The binder covered a largely hydrophobic surface of the bacterial hydrogenase maturation factor HybG, made up of the protein's N-terminus, the neighboring strands and a C-terminal helix edged with acidic residues. None of the binders described here was made or assayed, so every structure and every effect on binding is a prediction.

Target sequence: MCLGIPGQILEIKDVDNLLAVVSVAGVKREVNIACLVGPQQTPEDCVGFWVLVHVGFAMARIDEQEAAEMLIALSELDELE

Starting binder sequence: SQVKEFIRKYSEYYDYVIEKLKNNPGEDPEEVVEKAIEEIAAMHPGISKAALSNLYLIIIKLLKKNQ

The binder was a 67-residue miniprotein with three helices. Helix 3 made most of the contacts, running from the target's N-terminus toward its Leu80, while the start of helix 1 leaned on the target's C-terminal helix. Each mutant was built from, and compared with, the working design, meaning the best one so far. All mutations refer to the binder.

The first mutant, Lys49Val + Ile58Leu, altered helix 3, where Lys49 had grazed the target's Leu52 and Ala60 and Ile58 had rested on its Leu77. The pair was computed to be strongly unfavorable. No reliable binding arrangement emerged, so there were no new contacts to inspect. Valine is a relatively poor helix former and leucine branches differently from isoleucine, so either could have been responsible.

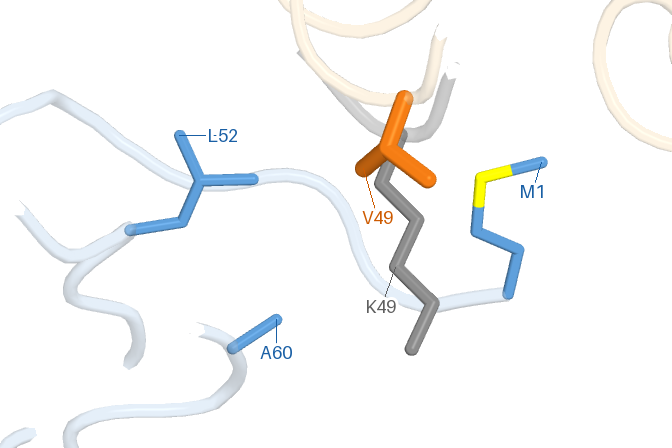
Lys49Val near the target's Met1, Leu52 and Ala60, with the old side chain in gray, the new one in orange and target residues in blue. Each close-up shows one of several predicted models, with close polar atoms joined by dashes; some don't hold up in repeat predictions, and the text doesn't count them.

Val3Phe + Leu52Val came next. In helix 1, Val3 had sat against the target's Ala73, Glu76 and Leu77, with a backbone hydrogen bond to Glu76; in helix 3, the binder's Leu52 had touched the target's Met1. This mutant was predicted to bind far more weakly, and its position on the target was uncertain. A phenyl ring may have been too large for the valine's niche, though shortening residue 52 could also have contributed.

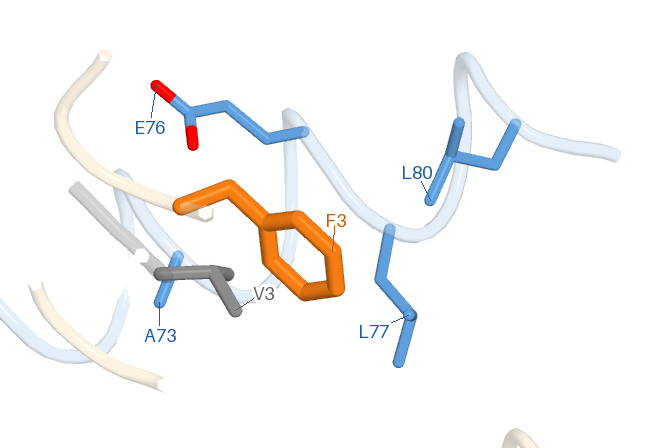
Val3Phe beside the target's Ala73, Glu76, Leu77 and Leu80.

Lys61Glu + Lys65Pro replaced two lysines late in helix 3. Lys61 had lain across the target's Leu77 and formed a salt bridge with its Asp78, while Lys65 had touched the target's Leu80 and hydrogen-bonded to its backbone. The computed effect was very unfavorable, with no dependable model of the complex. Glutamate would have put negative charge beside an acidic stretch, and proline could have distorted the end of the helix.

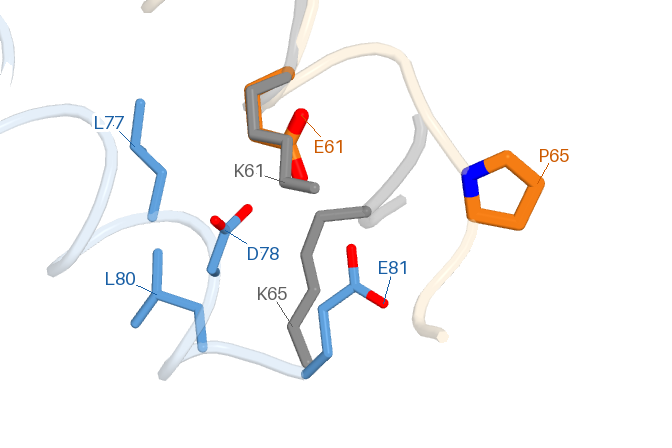
Lys61Glu + Lys65Pro, laid onto the earlier design's pose, with the target's Leu77, Asp78, Leu80 and Glu81.

In Gln2Ile + Val3Met, both mutations fell at the start of helix 1. Gln2 had contacted the target's Glu69, Ile72 and Ala73 and, like Val3, made a backbone hydrogen bond to its Glu76. Much weaker binding was predicted, and the binder could not be placed with confidence. This was another setback involving a larger residue at position 3, suggesting limited room there, although the isoleucine could not be excluded as the cause.

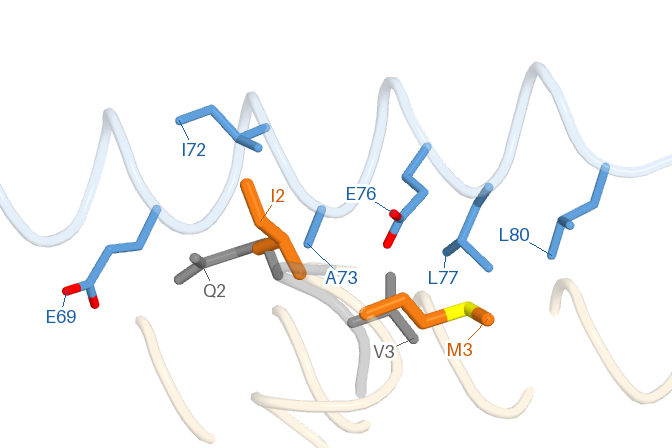
Gln2Ile + Val3Met facing the target's Glu69, Ile72, Ala73, Glu76, Leu77 and Leu80.

Glu38Ser + Lys49His changed a helix 2 glutamate that had touched the target's Met1, along with the lysine that skimmed the target's Leu52 and Ala60. The mutant was predicted to bind more tightly and became the working design. Ser38 kept the Met1 contact and His49 settled against the target's Cys2 and Ala60, although the binder's Leu52 lost touch with Met1. A compact ring plausibly fitted this spot better than a flexible lysine, but the serine may have shared in the gain.

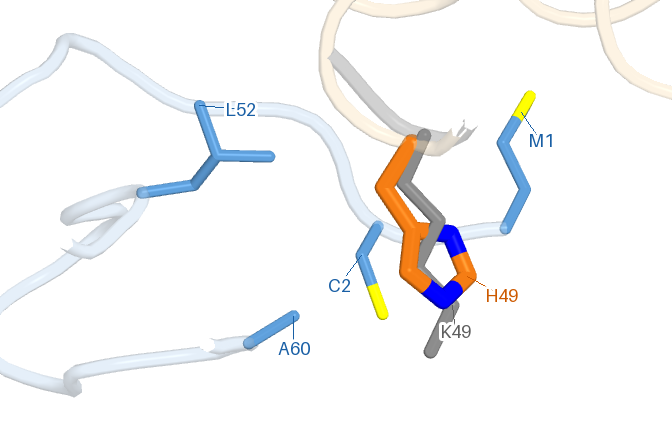
Lys49His among the target's Met1, Cys2, Leu52 and Ala60.

Lys61Thr + Lys65Arg revisited the lysines lying on the target's Leu77 and Leu80, the former also paired with its Asp78. These mutations were computed to be highly unfavorable and gave no trustworthy complex. Arginine preserved the charge at position 65, whereas threonine had neither the charge nor the reach of Lys61, which made it the likelier, though unproven, cause.

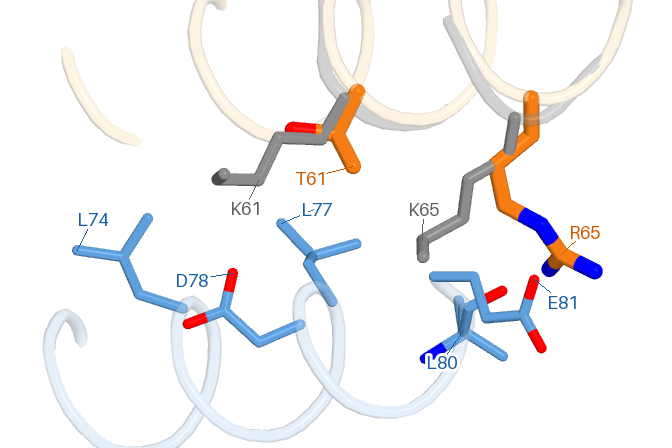
Lys61Thr + Lys65Arg alongside the target's Leu74, Leu77, Asp78, Leu80 and Glu81.

His49Ala + Lys65Ala trimmed side chains at opposite ends of helix 3, where His49 had met the target's Cys2 and Ala60 and Lys65 its Leu80. The prediction was for weaker binding. Ala49 only brushed the target's Cys2 and Leu52, and Ala65 made no lasting contact. A methyl group was probably too short to reach the target well, although the cost could not be divided between the two sites.

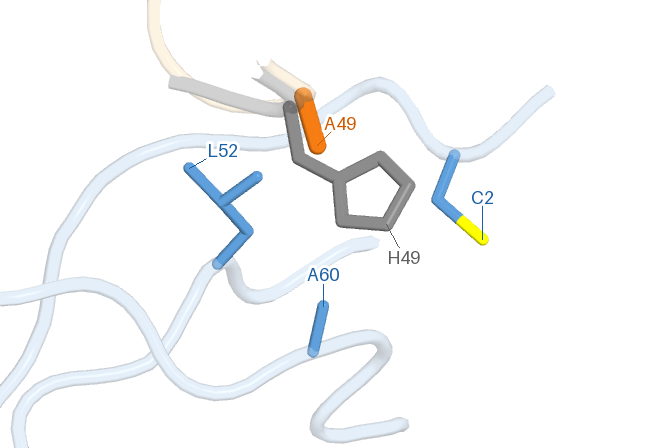
His49Ala near the target's Cys2, Leu52 and Ala60.

In the next mutant, Leu57Met + Lys65Gln, the residues replaced were a leucine midway along helix 3 that had pressed against the target's Leu74 and the lysine beside its Leu80. Binding was predicted to be much weaker, and no well-defined arrangement was found. With no contacts to examine, the large effect of these fairly mild substitutions remained unexplained.

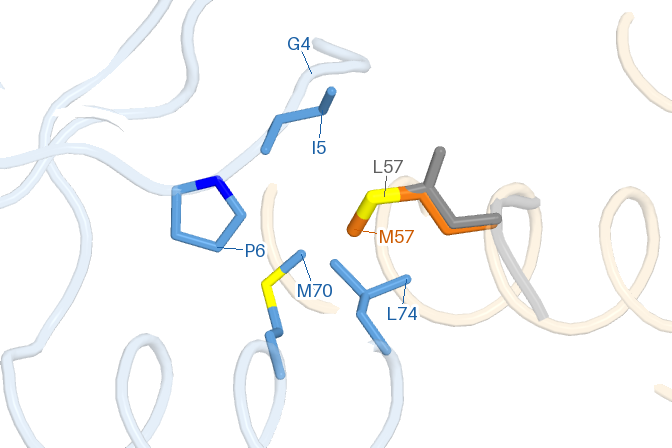
Leu57Met, laid onto the earlier design's pose, with the target's Gly4, Ile5, Pro6, Met70 and Leu74.

Gln2Met was tried alone, at the position touching the target's Glu69, Ile72 and Ala73. It was computed to be essentially neutral, and the working design kept its glutamine. Met2 met the same residues and retained the backbone hydrogen bond to the target's Glu76. The side-chain amide therefore seemed dispensable, since an unbranched nonpolar chain of similar length served about as well.

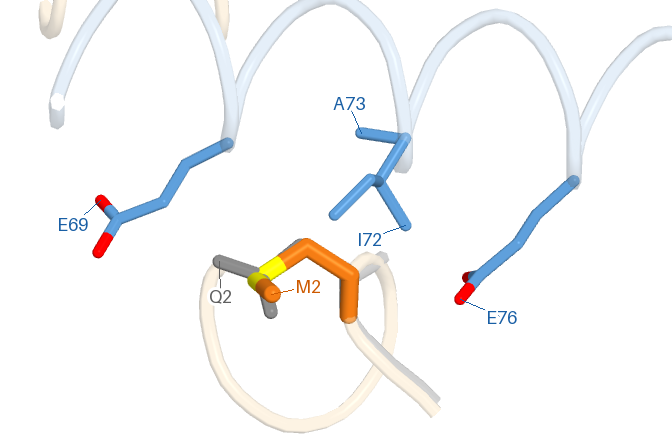
Gln2Met against the target's Glu69, Ile72, Ala73 and Glu76.

Tyr56Arg + Leu62Tyr exchanged two helix 3 residues that had each leaned on a target leucine, Tyr56 on Leu3 and Leu62 on Leu77. This combination was computed to be strongly unfavorable, leaving the mode of binding unresolved. Arginine may have been a poor substitute for an aromatic face against Leu3, or the bulkier tyrosine may not have fitted at position 62.

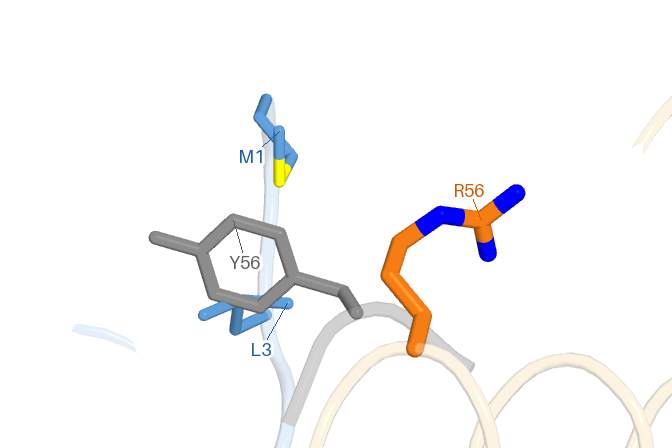
Tyr56Arg next to the target's Met1 and Leu3.

Asn54Asp converted an amide in helix 3, which had rested on the target's Met70, into a carboxylate of almost the same shape. That single mutation was enough for a prediction of far weaker binding, without a credible bound structure. Charge was the likely problem, because burying a carboxylate against methionine would strip away its water and offer no compensating partner.

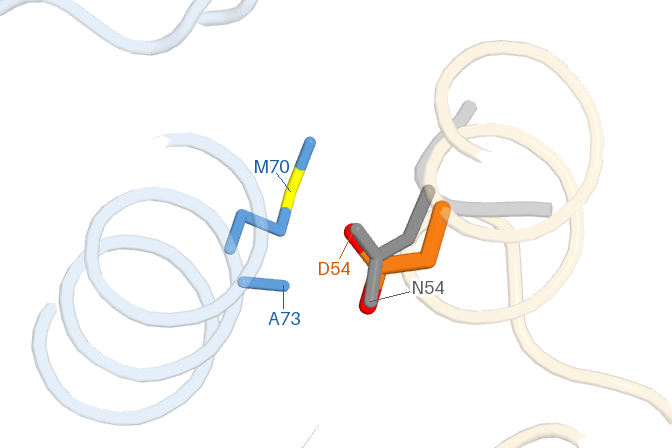
Asn54Asp beside the target's Met70 and Ala73.

Glu19Asp + Asn54Leu combined a change in helix 1, where Glu19 had made no persistent target contact, with another replacement of the asparagine on the target's Met70. The result was computed to be favorable, and both mutations entered the working design. Asp19 stayed clear of the interface, while Leu54 reached the target's Met70, Ala73 and Leu74. The binder's Ala50 also gained contact with Met70, and its Ser53 formed a hydrogen bond to the backbone of the target's Cys2. Meanwhile, the binder's Lys61 lost its salt bridge to Asp78, and its Leu62 parted from Leu77. Leucine filling a hydrophobic patch was the likeliest explanation, consistent with the aspartate result at position 54, though it was never tried alone.

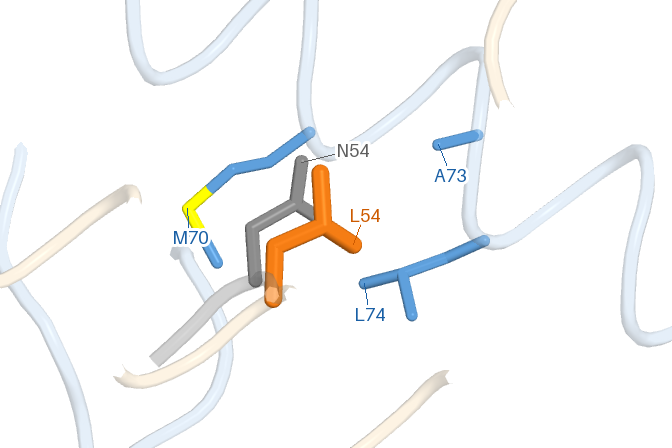
Asn54Leu with the target's Met70, Ala73 and Leu74.

Lys65Leu replaced a lysine that by then made only glancing contact with the target's Leu80. Tighter binding was predicted, and the mutation was carried forward. Leu65 nestled against Leu80, probably providing a better nonpolar partner than the mobile, charged lysine. As the only mutation in this mutant, it could be credited with the gain.

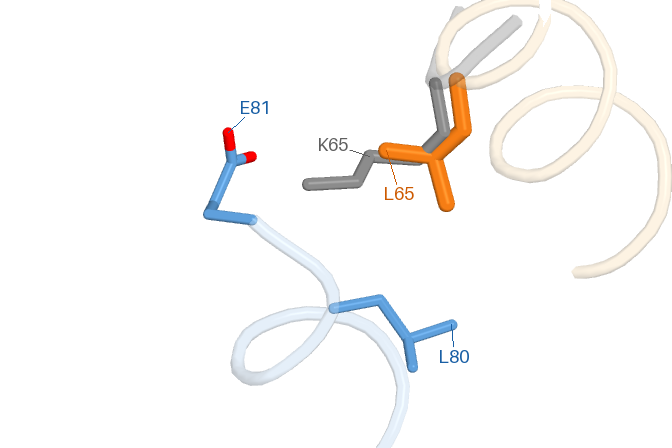
Lys65Leu near the target's Leu80 and Glu81.

Ala50Ile enlarged a residue early in helix 3 that had been tucked against the target's Ile62, Glu66 and Met70. The mutant was predicted to bind much more weakly. Ile50 touched the same residues, but the binder's Ser48 lost its hydrogen bond to the target's Glu66, and its Gln2 and His49 separated from the target's Glu69 and Ala60, respectively. The larger, branched side chain appeared to wedge the surfaces apart.

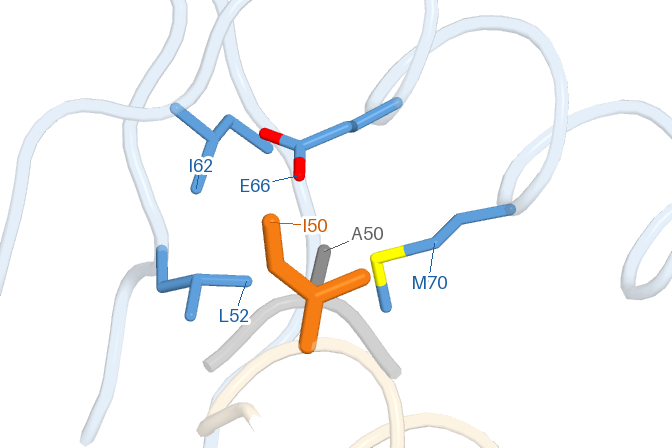
Ala50Ile amid the target's Leu52, Ile62, Glu66 and Met70.

His49Trp put a larger ring in place of the histidine lying against the target's Cys2 and Ala60. It was computed to be unfavorable. Trp49 contacted the target's Met1, Cys2 and Leu3 but not Ala60. The binder's Ala50 left Met70, and its Ser53 lost both the hydrogen bond to Cys2 and its contact with the target's Leu52. Accommodating the indole seemed to shift neighboring residues out of position.

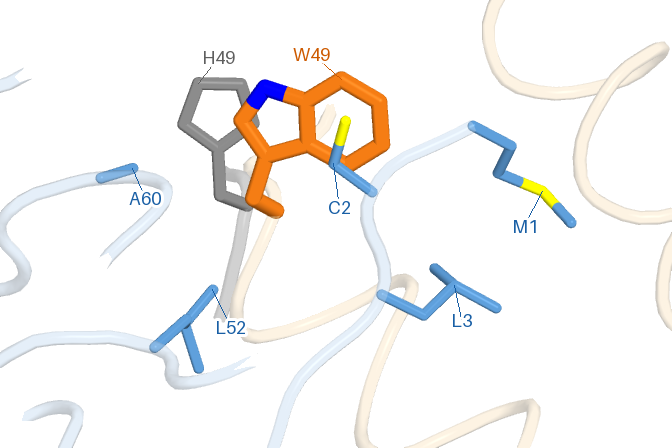
His49Trp with the target's Met1, Cys2, Leu3, Leu52 and Ala60.

His49Trp + Leu57Tyr paired the same histidine replacement with a tyrosine in place of the leucine on the target's Leu74. Predicted binding was again weaker than for the working design. Trp49 now lay against the target's Cys2, Leu52 and Met59. Tyr57 kept the Leu74 contact and hydrogen-bonded to the backbone of the target's Gly4, while the binder's Lys61 gained contact with Leu80 and a hydrogen bond to its backbone. However, the binder's Ser38 lost Met1, Ala50 lost Met70, and Ser53 lost its bond to Cys2. The latter two losses had also occurred with tryptophan alone, suggesting a disturbance that the tyrosine did not repair.

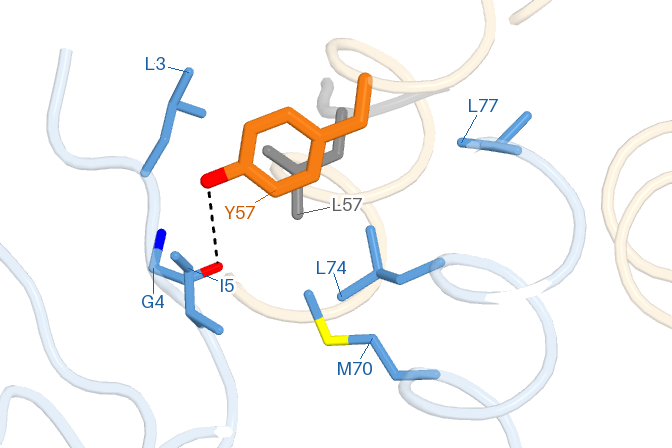
Leu57Tyr surrounded by the target's Leu3, Gly4, Ile5, Met70, Leu74 and Leu77.

The best design overall carried Glu19Asp + Glu38Ser + Lys49His + Asn54Leu + Lys65Leu. It was predicted to bind far more tightly than the starting binder, with a confidently modelled interface in which the binder's Ile37 also touched the target's Met1 and its Lys61 formed a salt bridge with the target's Glu81.

Final binder sequence: SQVKEFIRKYSEYYDYVIDKLKNNPGEDPEEVVEKAISEIAAMHPGISHAALSLLYLIIIKLLKLNQ

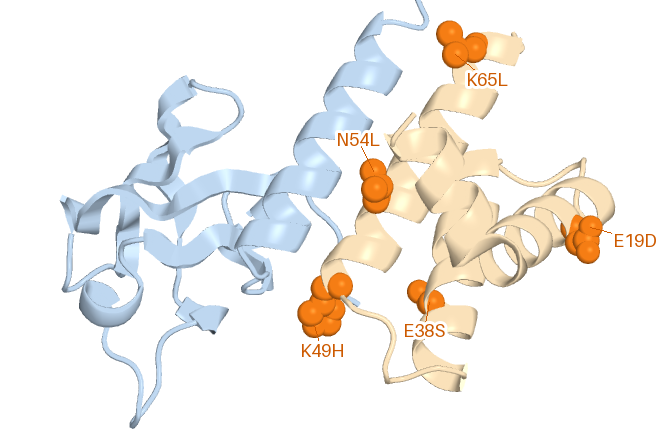
The whole final complex, with the target in pale blue, the binder in pale orange and the side chains that differ from the start as orange spheres.

For this target, the predictions favored a hydrophobic stripe along the binder's helix 3, with Leu54, Leu57, Ile58 and Leu65 covering the target's Met70, Leu74, Leu77 and Leu80. At the other end of that helix they favored a close fit: a small alanine at position 50 and a medium-sized histidine at 49, flanked by Ser48 bonding to the target's Glu66 and Ser53 to its N-terminal backbone. Position 2 accepted glutamine or methionine. Val3, Tyr56 and the positively charged Lys61 also appeared worth keeping, although they had been changed only alongside other residues. The clearest things to avoid were negative charge at position 54, isoleucine-sized bulk at 50 and tryptophan at 49.